Substitutions in a minibinder against a cobalamin B12-binding domain protein

The target, a cobalamin B12-binding domain-containing protein from Actinomycetes: MNVYETGGTRPTALLAGPPSDAHTWNLLYLQLLMTELGWQVSNLGPCTPVRLLVAESARCAPDLVVISTVNGHGYHEGLTLIRSLRREAHLRDTPIVVGGKLGIDGPDDGSRLKRLRDAGYDDVFDGDGQVPRFQVLLDSLRHHARRQASPAPAVR

The starting 77-residue binder: MTEEERAIRARIEAWIREGLERIERGELRLAQEILERAERLAATVDDSEISPFLSRLKRLLDEHRARRAANGEDPDA

Here is the predicted structure of the unmutated complex.
Amino acid sequence: MNVYETGGTRPTALLAGPPSDAHTWNLLYLQLLMTELGWQVSNLGPCTPVRLLVAESARCAPDLVVISTVNGHGYHEGLTLIRSLRREAHLRDTPIVVGGKLGIDGPDDGSRLKRLRDAGYDDVFDGDGQVPRFQVLLDSLRHHARRQASPAPAVR
Amino acid sequence: MTEEERAIRARIEAWIREGLERIERGELRLAQEILERAERLAATVDDSEISPFLSRLKRLLDEHRARRAANGEDPDA
Repeated sequence: MNVYETGGTRPTALLAGPPSDAHTWNLLYLQLLMTELGWQVSNLGPCTPVRLLVAESARCAPDLVVISTVNGHGYHEGLTLIRSLRREAHLRDTPIVVGGKLGIDGPDDGSRLKRLRDAGYDDVFDGDGQVPRFQVLLDSLRHHARRQASPAPAVR
Repeated sequence: MTEEERAIRARIEAWIREGLERIERGELRLAQEILERAERLAATVDDSEISPFLSRLKRLLDEHRARRAANGEDPDA
């Protein structure tokens, strides 16, 4: 337990690679980054089955779900994944984002990114140069979570 | 990449993850030992892709030590 966390709640995140992506170092990079920014991260690893992601999110009620993929198939798999996740009542309002190398084929004027957002992702971080924008999101969500946690502890 | 090199990279990854868990639990001396072990193993391969991860783990560890020192606690407990 971290001493700085005794007086309040840290924001929590689930971090996962989708079922078809075996890459691990992208997840570790994000885990290190998010931890430096004050987040408590549960890294579920590569090739995370959808049912595991659903079960873990129900157990820990994370403030954010982060899907990271770099195998080039992220658009199609990302659509399938978010549709499954948003069918779960406990994930209806949870922020869920996806990023990495999403495998967007050709120049289709951002319609695929829009489809991902319309399907239920709160944000999409495709390609290089997205880390600063992701950090802004993390800071915003962390600040919001601290405000929500300021009220008195829950009644037993 | 050879099977040996792949195995070495996987072990370093696992140690970085364990180091993070130790830092989260406040076990900063154990985290330091893990970091040093990972650094020694990384030195046996081309560590150019690994070095940034080790640097981040070290920064996290140093930050937690500094917070403990500022609170009058043993920074290496």

The site was a helical face of the target running from W25 to E36, bordered by loop residues R10 and T24 and a strand carrying Q40, V41 and N43. The binder met it with its first helix, including E13, I16, R17, L20 and E24, and its third, including I50, F53, R56 and L60. Every structure here was predicted, and the verdicts on binding were computed from those models rather than measured.

Each candidate was made from, and compared with, the best design so far, called the reference. Substituted positions always belong to the binder, and the residues they touch belong to the target.

1. The first candidate was R9->E/R17->W/F53->Y/N71->K. R9 had grazed W25, R17 had hydrogen bonded to the backbone of N43, F53 had lain against W25, L28, Y29 and L32, and N71 had brushed Y4. Computed binding went down, and the starting design stayed the reference. Y53 kept the same partners, but W17 settled on L28 and Q31 without the backbone bond, and binder E24 lost its salt bridge to target R10. Those polar losses may explain the drop, though no substitution was isolated.

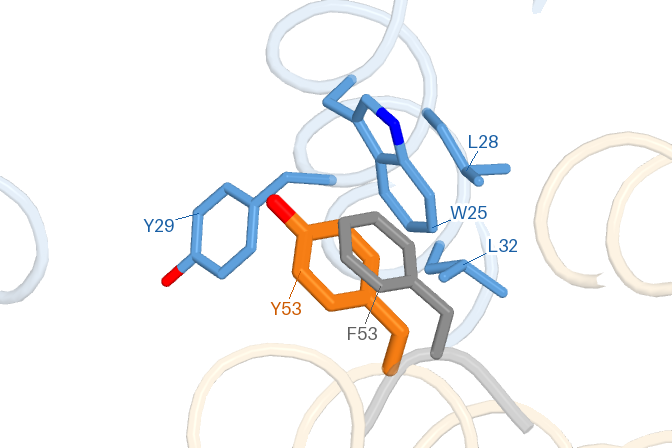
F53->Y beside target W25, L28, Y29 and L32, with the old side chain gray, the new one orange and target residues blue, as in all the close-ups. These views use one predicted model apiece and draw its polar contacts as dashes; the text counts only contacts that most of the models share.

2. L20->I changed a first-helix leucine that rested on Q31, L32 and T35. The candidate ranked about level and was not kept. I20 held Q31 and L32 but missed T35, while binder L57 picked up L32. Either hydrophobic isomer seemed to fit.

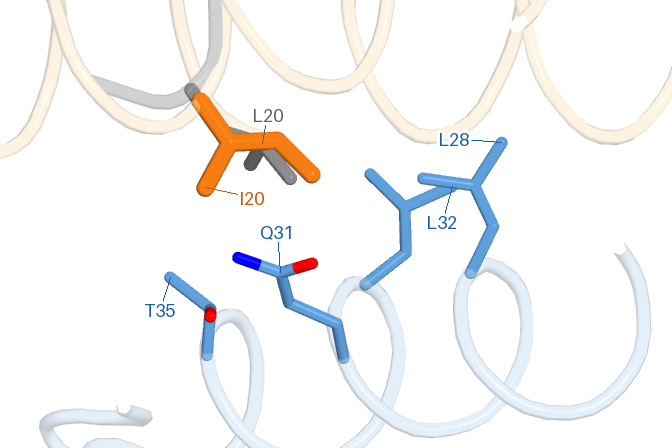
L20->I with target L28, Q31, L32 and T35.

3. Next came R9->V/E13->Q/F53->L/R67->V. R9 had been at the fringe of W25, and E13 had hydrogen bonded to T24 while touching W25 and L28. F53 had covered the W25 to L32 patch, and R67 had reached Y4. Predicted binding hardly moved, so the reference stood. The binder shifted: Q13 kept only the T24 bond, L53 lost W25, and neither valine made steady contact. Binder E49 reached W25, and P52 and R56 found Y29, perhaps offsetting the losses.

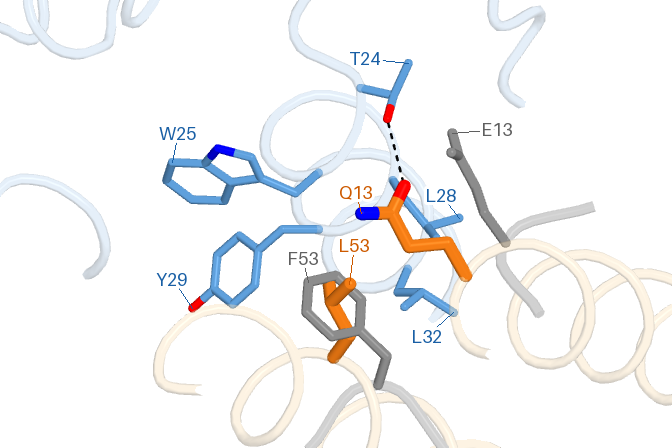
F53->L and E13->Q with target T24, W25, L28, Y29 and L32.

4. E24->Q removed the charge from a first-helix residue that formed a salt bridge with target R10. This was predicted to strengthen binding, and the candidate became the reference. Q24 lay against Q40 and hydrogen bonded to the backbone of V41. An amide can donate a hydrogen bond as well as accept one, which probably suited this strand, and an exposed salt bridge is often worth little.

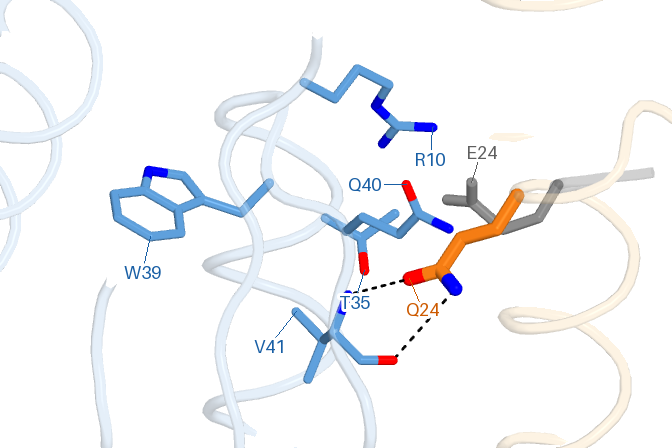
E24->Q with target R10, T35, W39, Q40 and V41.

5. R17->D put a short acid in place of the first-helix arginine that touched N43 and bonded to its backbone. Computed binding fell sharply, and the candidate was dropped. No reliable bound arrangement emerged. Aspartate has neither arginine's reach nor its hydrogen bond donors, so the link to the strand was presumably lost.

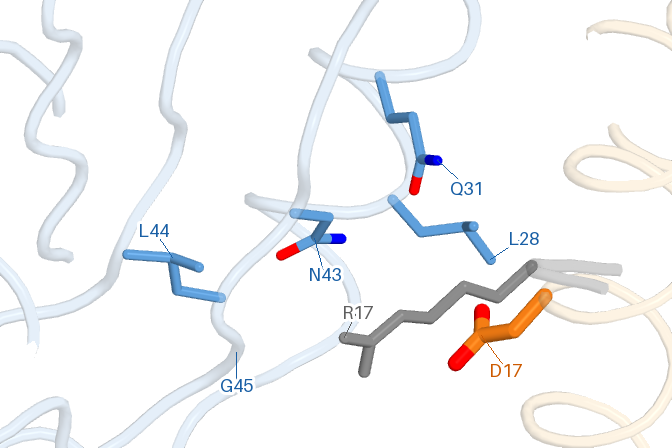
R17->D laid onto the reference's pose, with target L28, Q31, N43, L44 and G45.

6. In I16->S/R17->W/L20->Q/L60->Y, the old contacts were I16 with W25 and L28, R17 with N43, L20 around Q31 and L32, and L60 with T35 and E36. The set was expected to hurt badly and was discarded. The model could not place the binder with confidence. Making positions 16 and 20 polar probably stripped cover from the target's leucines, on top of losing the arginine.

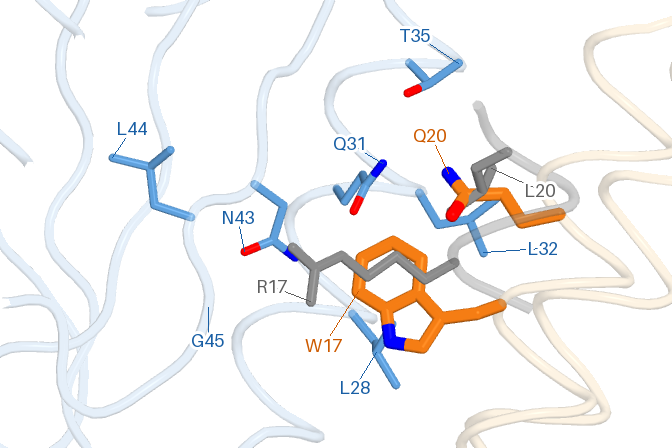
R17->W and L20->Q with target L28, Q31, L32, T35 and N43 to G45.

7. R17->G/L20->F removed the side chain that reached N43 and enlarged the one beside Q31 and L32. The pair ranked far lower and was set aside, with its docking uncertain. Glycine offers no side-chain hydrogen bond and tends to destabilize helices. Whether phenylalanine also crowded the interface could not be separated out.

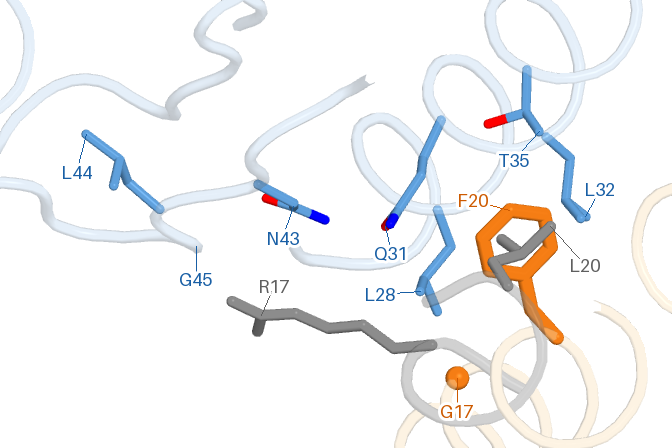
L20->F and R17->G with target L28, Q31, L32, T35 and N43 to G45.

8. R17->E tried a longer acid at the position bonded to the N43 backbone. It was predicted to weaken binding greatly, leaving the reference unchanged. As with aspartate, there was no dependable complex. Extra length did not compensate, plausibly because a carboxylate cannot donate to a backbone carbonyl.

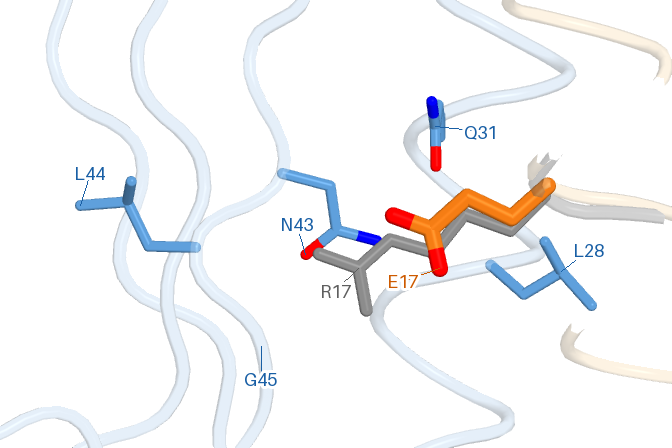
R17->E with target L28, Q31, N43, L44 and G45.

9. With R17->F, an aromatic ring replaced the arginine at N43. Computed binding again went far down, and the candidate was rejected without a credible pose. Since phenylalanine is neutral, negative charge alone could not explain the results at this position. Loss of arginine's long, hydrogen-bonding side chain was the likelier common cause.

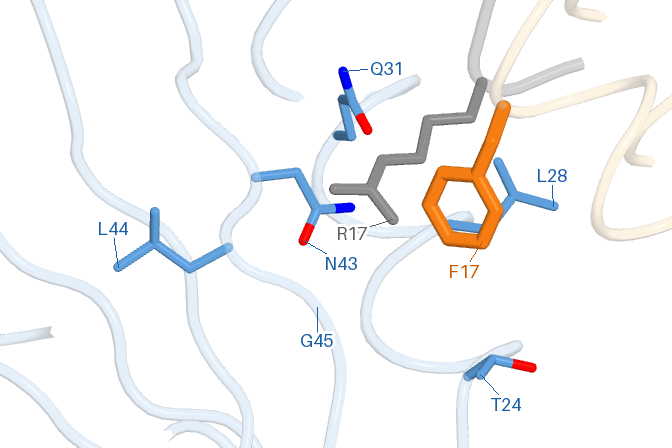
R17->F with target T24, L28, Q31, N43, L44 and G45.

10. R9->I/Q24->F/R56->K/L60->M altered the light touch of R9 on W25, the Q24 contacts with Q40 and V41, the R56 salt bridge to E36, and the L60 packing on T35 and E36. It ranked much lower and was not retained. Its placement was too uncertain to read contacts from. Phenylalanine could not make glutamine's bond to V41, but the other substitutions may have contributed.

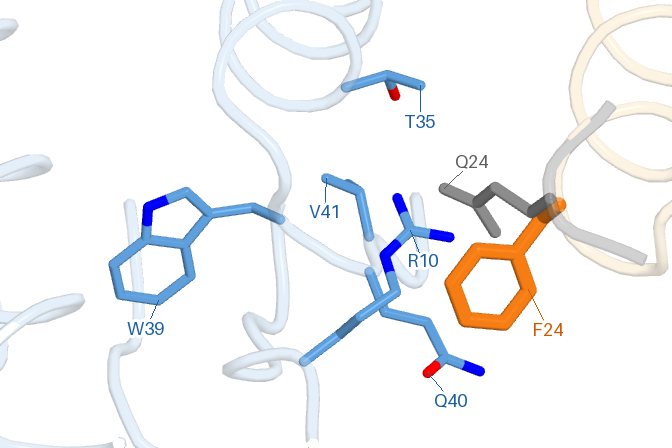
Q24->F superimposed on the reference's pose, with target R10, T35, W39, Q40 and V41.

11. R9->K/E13->S/I16->F/R56->Q changed R9, E13 and I16, all next to W25, along with R56, the partner of E36. A large loss of binding was predicted, so the reference stayed. The binder found no convincing position. Serine may have been too short and phenylalanine too bulky beside the tryptophan, and glutamine could not form the salt bridge.

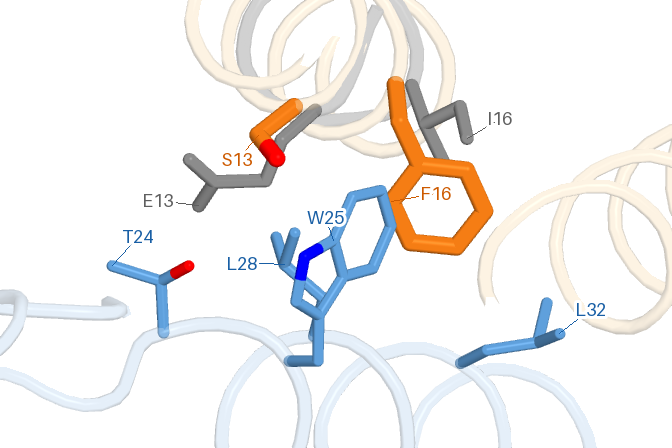
E13->S and I16->F with target T24, W25, L28 and L32.

12. R17->I/L60->R exchanged the arginine at N43 for a branched hydrophobe, and the leucine on T35 and E36 for arginine. This was expected to hurt considerably and went no further. The modelled complex was unreliable. A positive charge near E36 might look attractive, but any benefit apparently did not make up for losing R17.

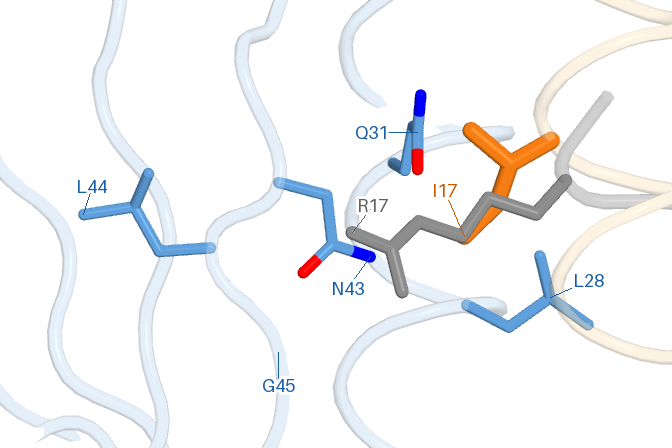
R17->I with target L28, Q31, N43, L44 and G45.

13. R17->Y/F53->W/R56->N/L60->Y replaced the N43 contact and the third-helix residues that covered W25 through E36. Computed binding dropped steeply, and the candidate was abandoned with no well-defined pose. Losing R17 could have been enough, so this said little about the larger rings at 53 and 60.

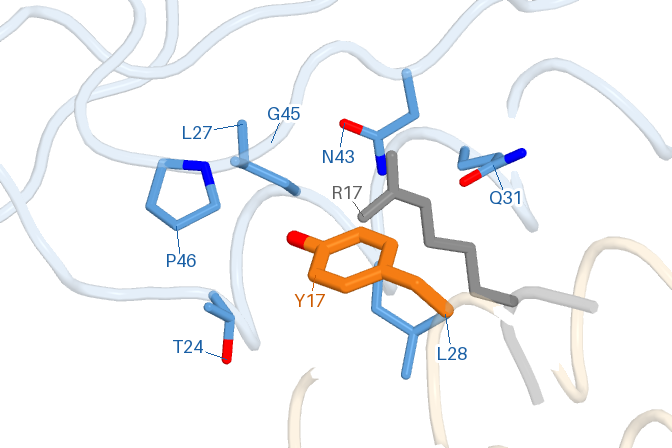
R17->Y with target T24, L27, L28, Q31, N43, G45 and P46.

14. R17->L/A69->R took the arginine away from N43 and added one late in the third helix, where alanine had made no steady contact. The candidate ranked far below the reference and was dropped. No trustworthy pose was found. Arginine's value seemed to lie in its location, since restoring the net charge elsewhere was no remedy.

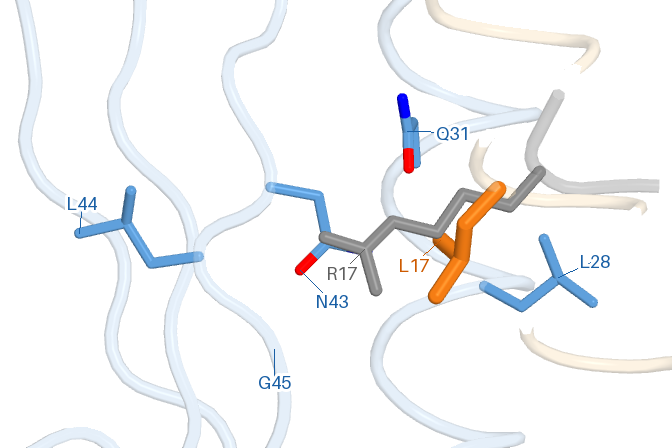
R17->L with target L28, Q31, N43, L44 and G45.

15. R17->H/F53->L changed the residue bonded to N43 and the ring lying on W25, L28, Y29 and L32. The pair was predicted to weaken binding markedly and was not adopted. This time contacts could be read: H17 touched only L28, L53 lost W25, and binder Q24 left Q40 and V41. L53 had appeared in the neutral third candidate, so suspicion fell mainly on histidine, probably too short to reach the strand.

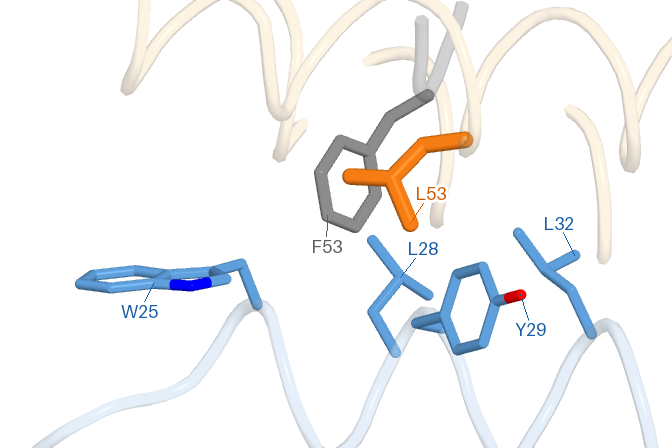
F53->L with target W25, L28, Y29 and L32.

16. R9->D/E13->Q changed neighbors on the first helix, where R9 only skimmed W25 and E13 rested on T24 and W25. Computed binding went up by a large margin, making this the new reference. D9 packed against W25 and hydrogen bonded to it, presumably through the indole NH. Q13 bonded to T24 and lay on W25 and L28, while binder R17 gained L28 and R56 settled onto L32 and E36. The pair seemed to enclose the tryptophan better, though neither substitution was tested alone.

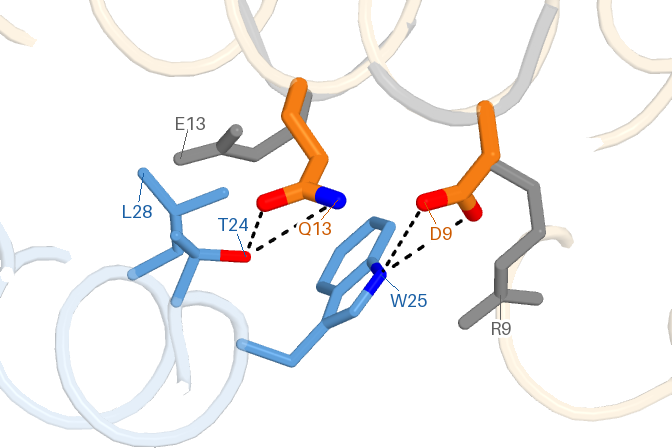
E13->Q and R9->D with target T24, W25 and L28.

17. In L20->I/I50->A/F53->M/K58->R, L20 had touched Q31 and L32, I50 had touched W25, and F53 had spanned W25, L28, Y29 and L32. K58 had no steady partner. The combination ranked higher and took over as the reference. I20 added T35, A50 and M53 kept their predecessors' partners, R58 stayed off the target, and binder E49 reached W25. A smaller residue at 50 and a flexible one at 53 may have let the third helix seat better, but the credit belonged to the set.

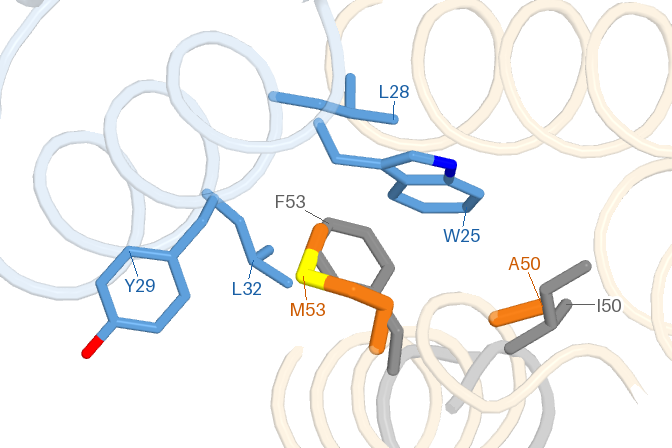
F53->M and I50->A with target W25, L28, Y29 and L32.

18. I16->T put a smaller, polar side chain where isoleucine lay on W25 and L28. It was expected to hurt, and the reference was retained. T16 kept L28 but lost W25, which binder I12 now touched. Threonine shares isoleucine's branching, but its hydroxyl was probably a poor replacement for carbon in this hydrophobic spot.

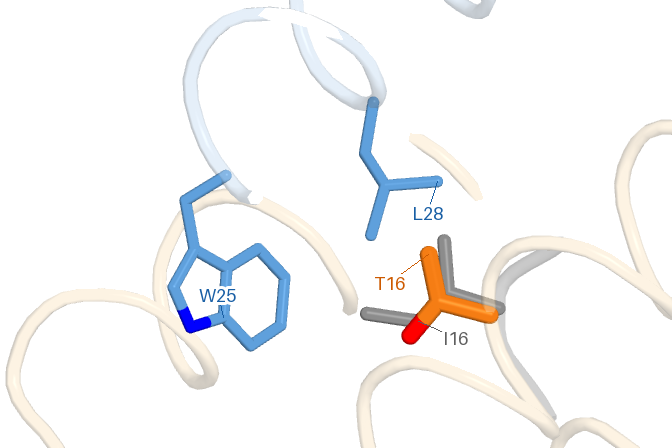
I16->T with target W25 and L28.

19. E49->Q neutralized a third-helix glutamate that leaned on W25. Computed binding was essentially unchanged, and the substitution was not carried forward. Q49 made the same contact, suggesting that charge mattered little here.

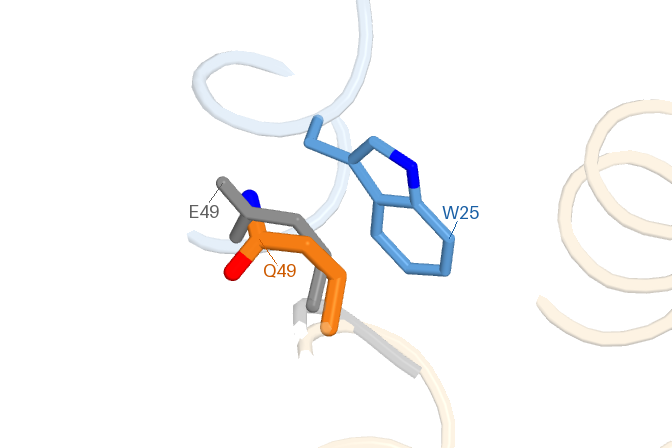
E49->Q with target W25.

The best design overall was candidate 17, which ranked far higher than the start and had a confidently predicted interface. It carried R9->D/E13->Q/L20->I/E24->Q/I50->A/F53->M/K58->R.

Its sequence: MTEEERAIDARIQAWIREGIERIQRGELRLAQEILERAERLAATVDDSEASPMLSRLRRLLDEHRARRAANGEDPDA

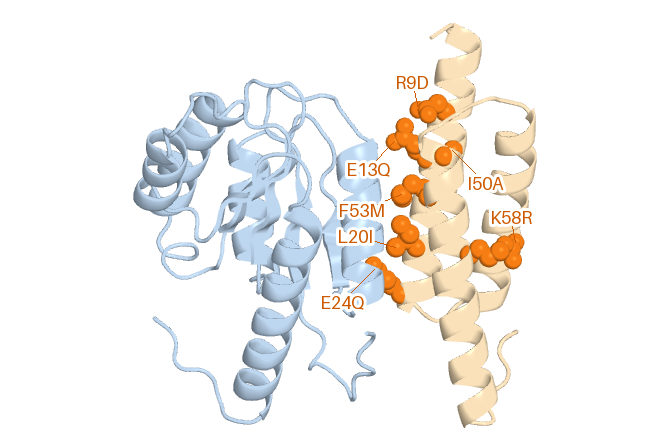
The whole final complex, with the target pale blue, the binder pale orange and side chains that differ from the start as orange spheres.

On this target, the predictions favored hydrophobic cover over W25, L28, Y29 and L32, bordered by well-placed polar groups. The cover came from isoleucine at binder position 16, leucine or isoleucine at 20, and methionine or phenylalanine at 53, supported by A50 and L57. At the W25 end, the models preferred D9 with Q13, hydrogen bonding to target W25 and T24 respectively. At the other end they preferred glutamine over glutamate at 24, although its hydrogen bond had moved from V41 to T35 in the final model. Binder R56 and L60 held target E36, but were never varied alone.

The clearest preference was for arginine at 17, reaching the backbone of target N43. Every candidate without it ranked lower, whether the replacement was acidic, aromatic, aliphatic or glycine, though lysine was not tried. The predictions argued for keeping that arginine, avoiding small polar residues at 16, and not counting on added positive charge elsewhere to replace a specific hydrogen bond.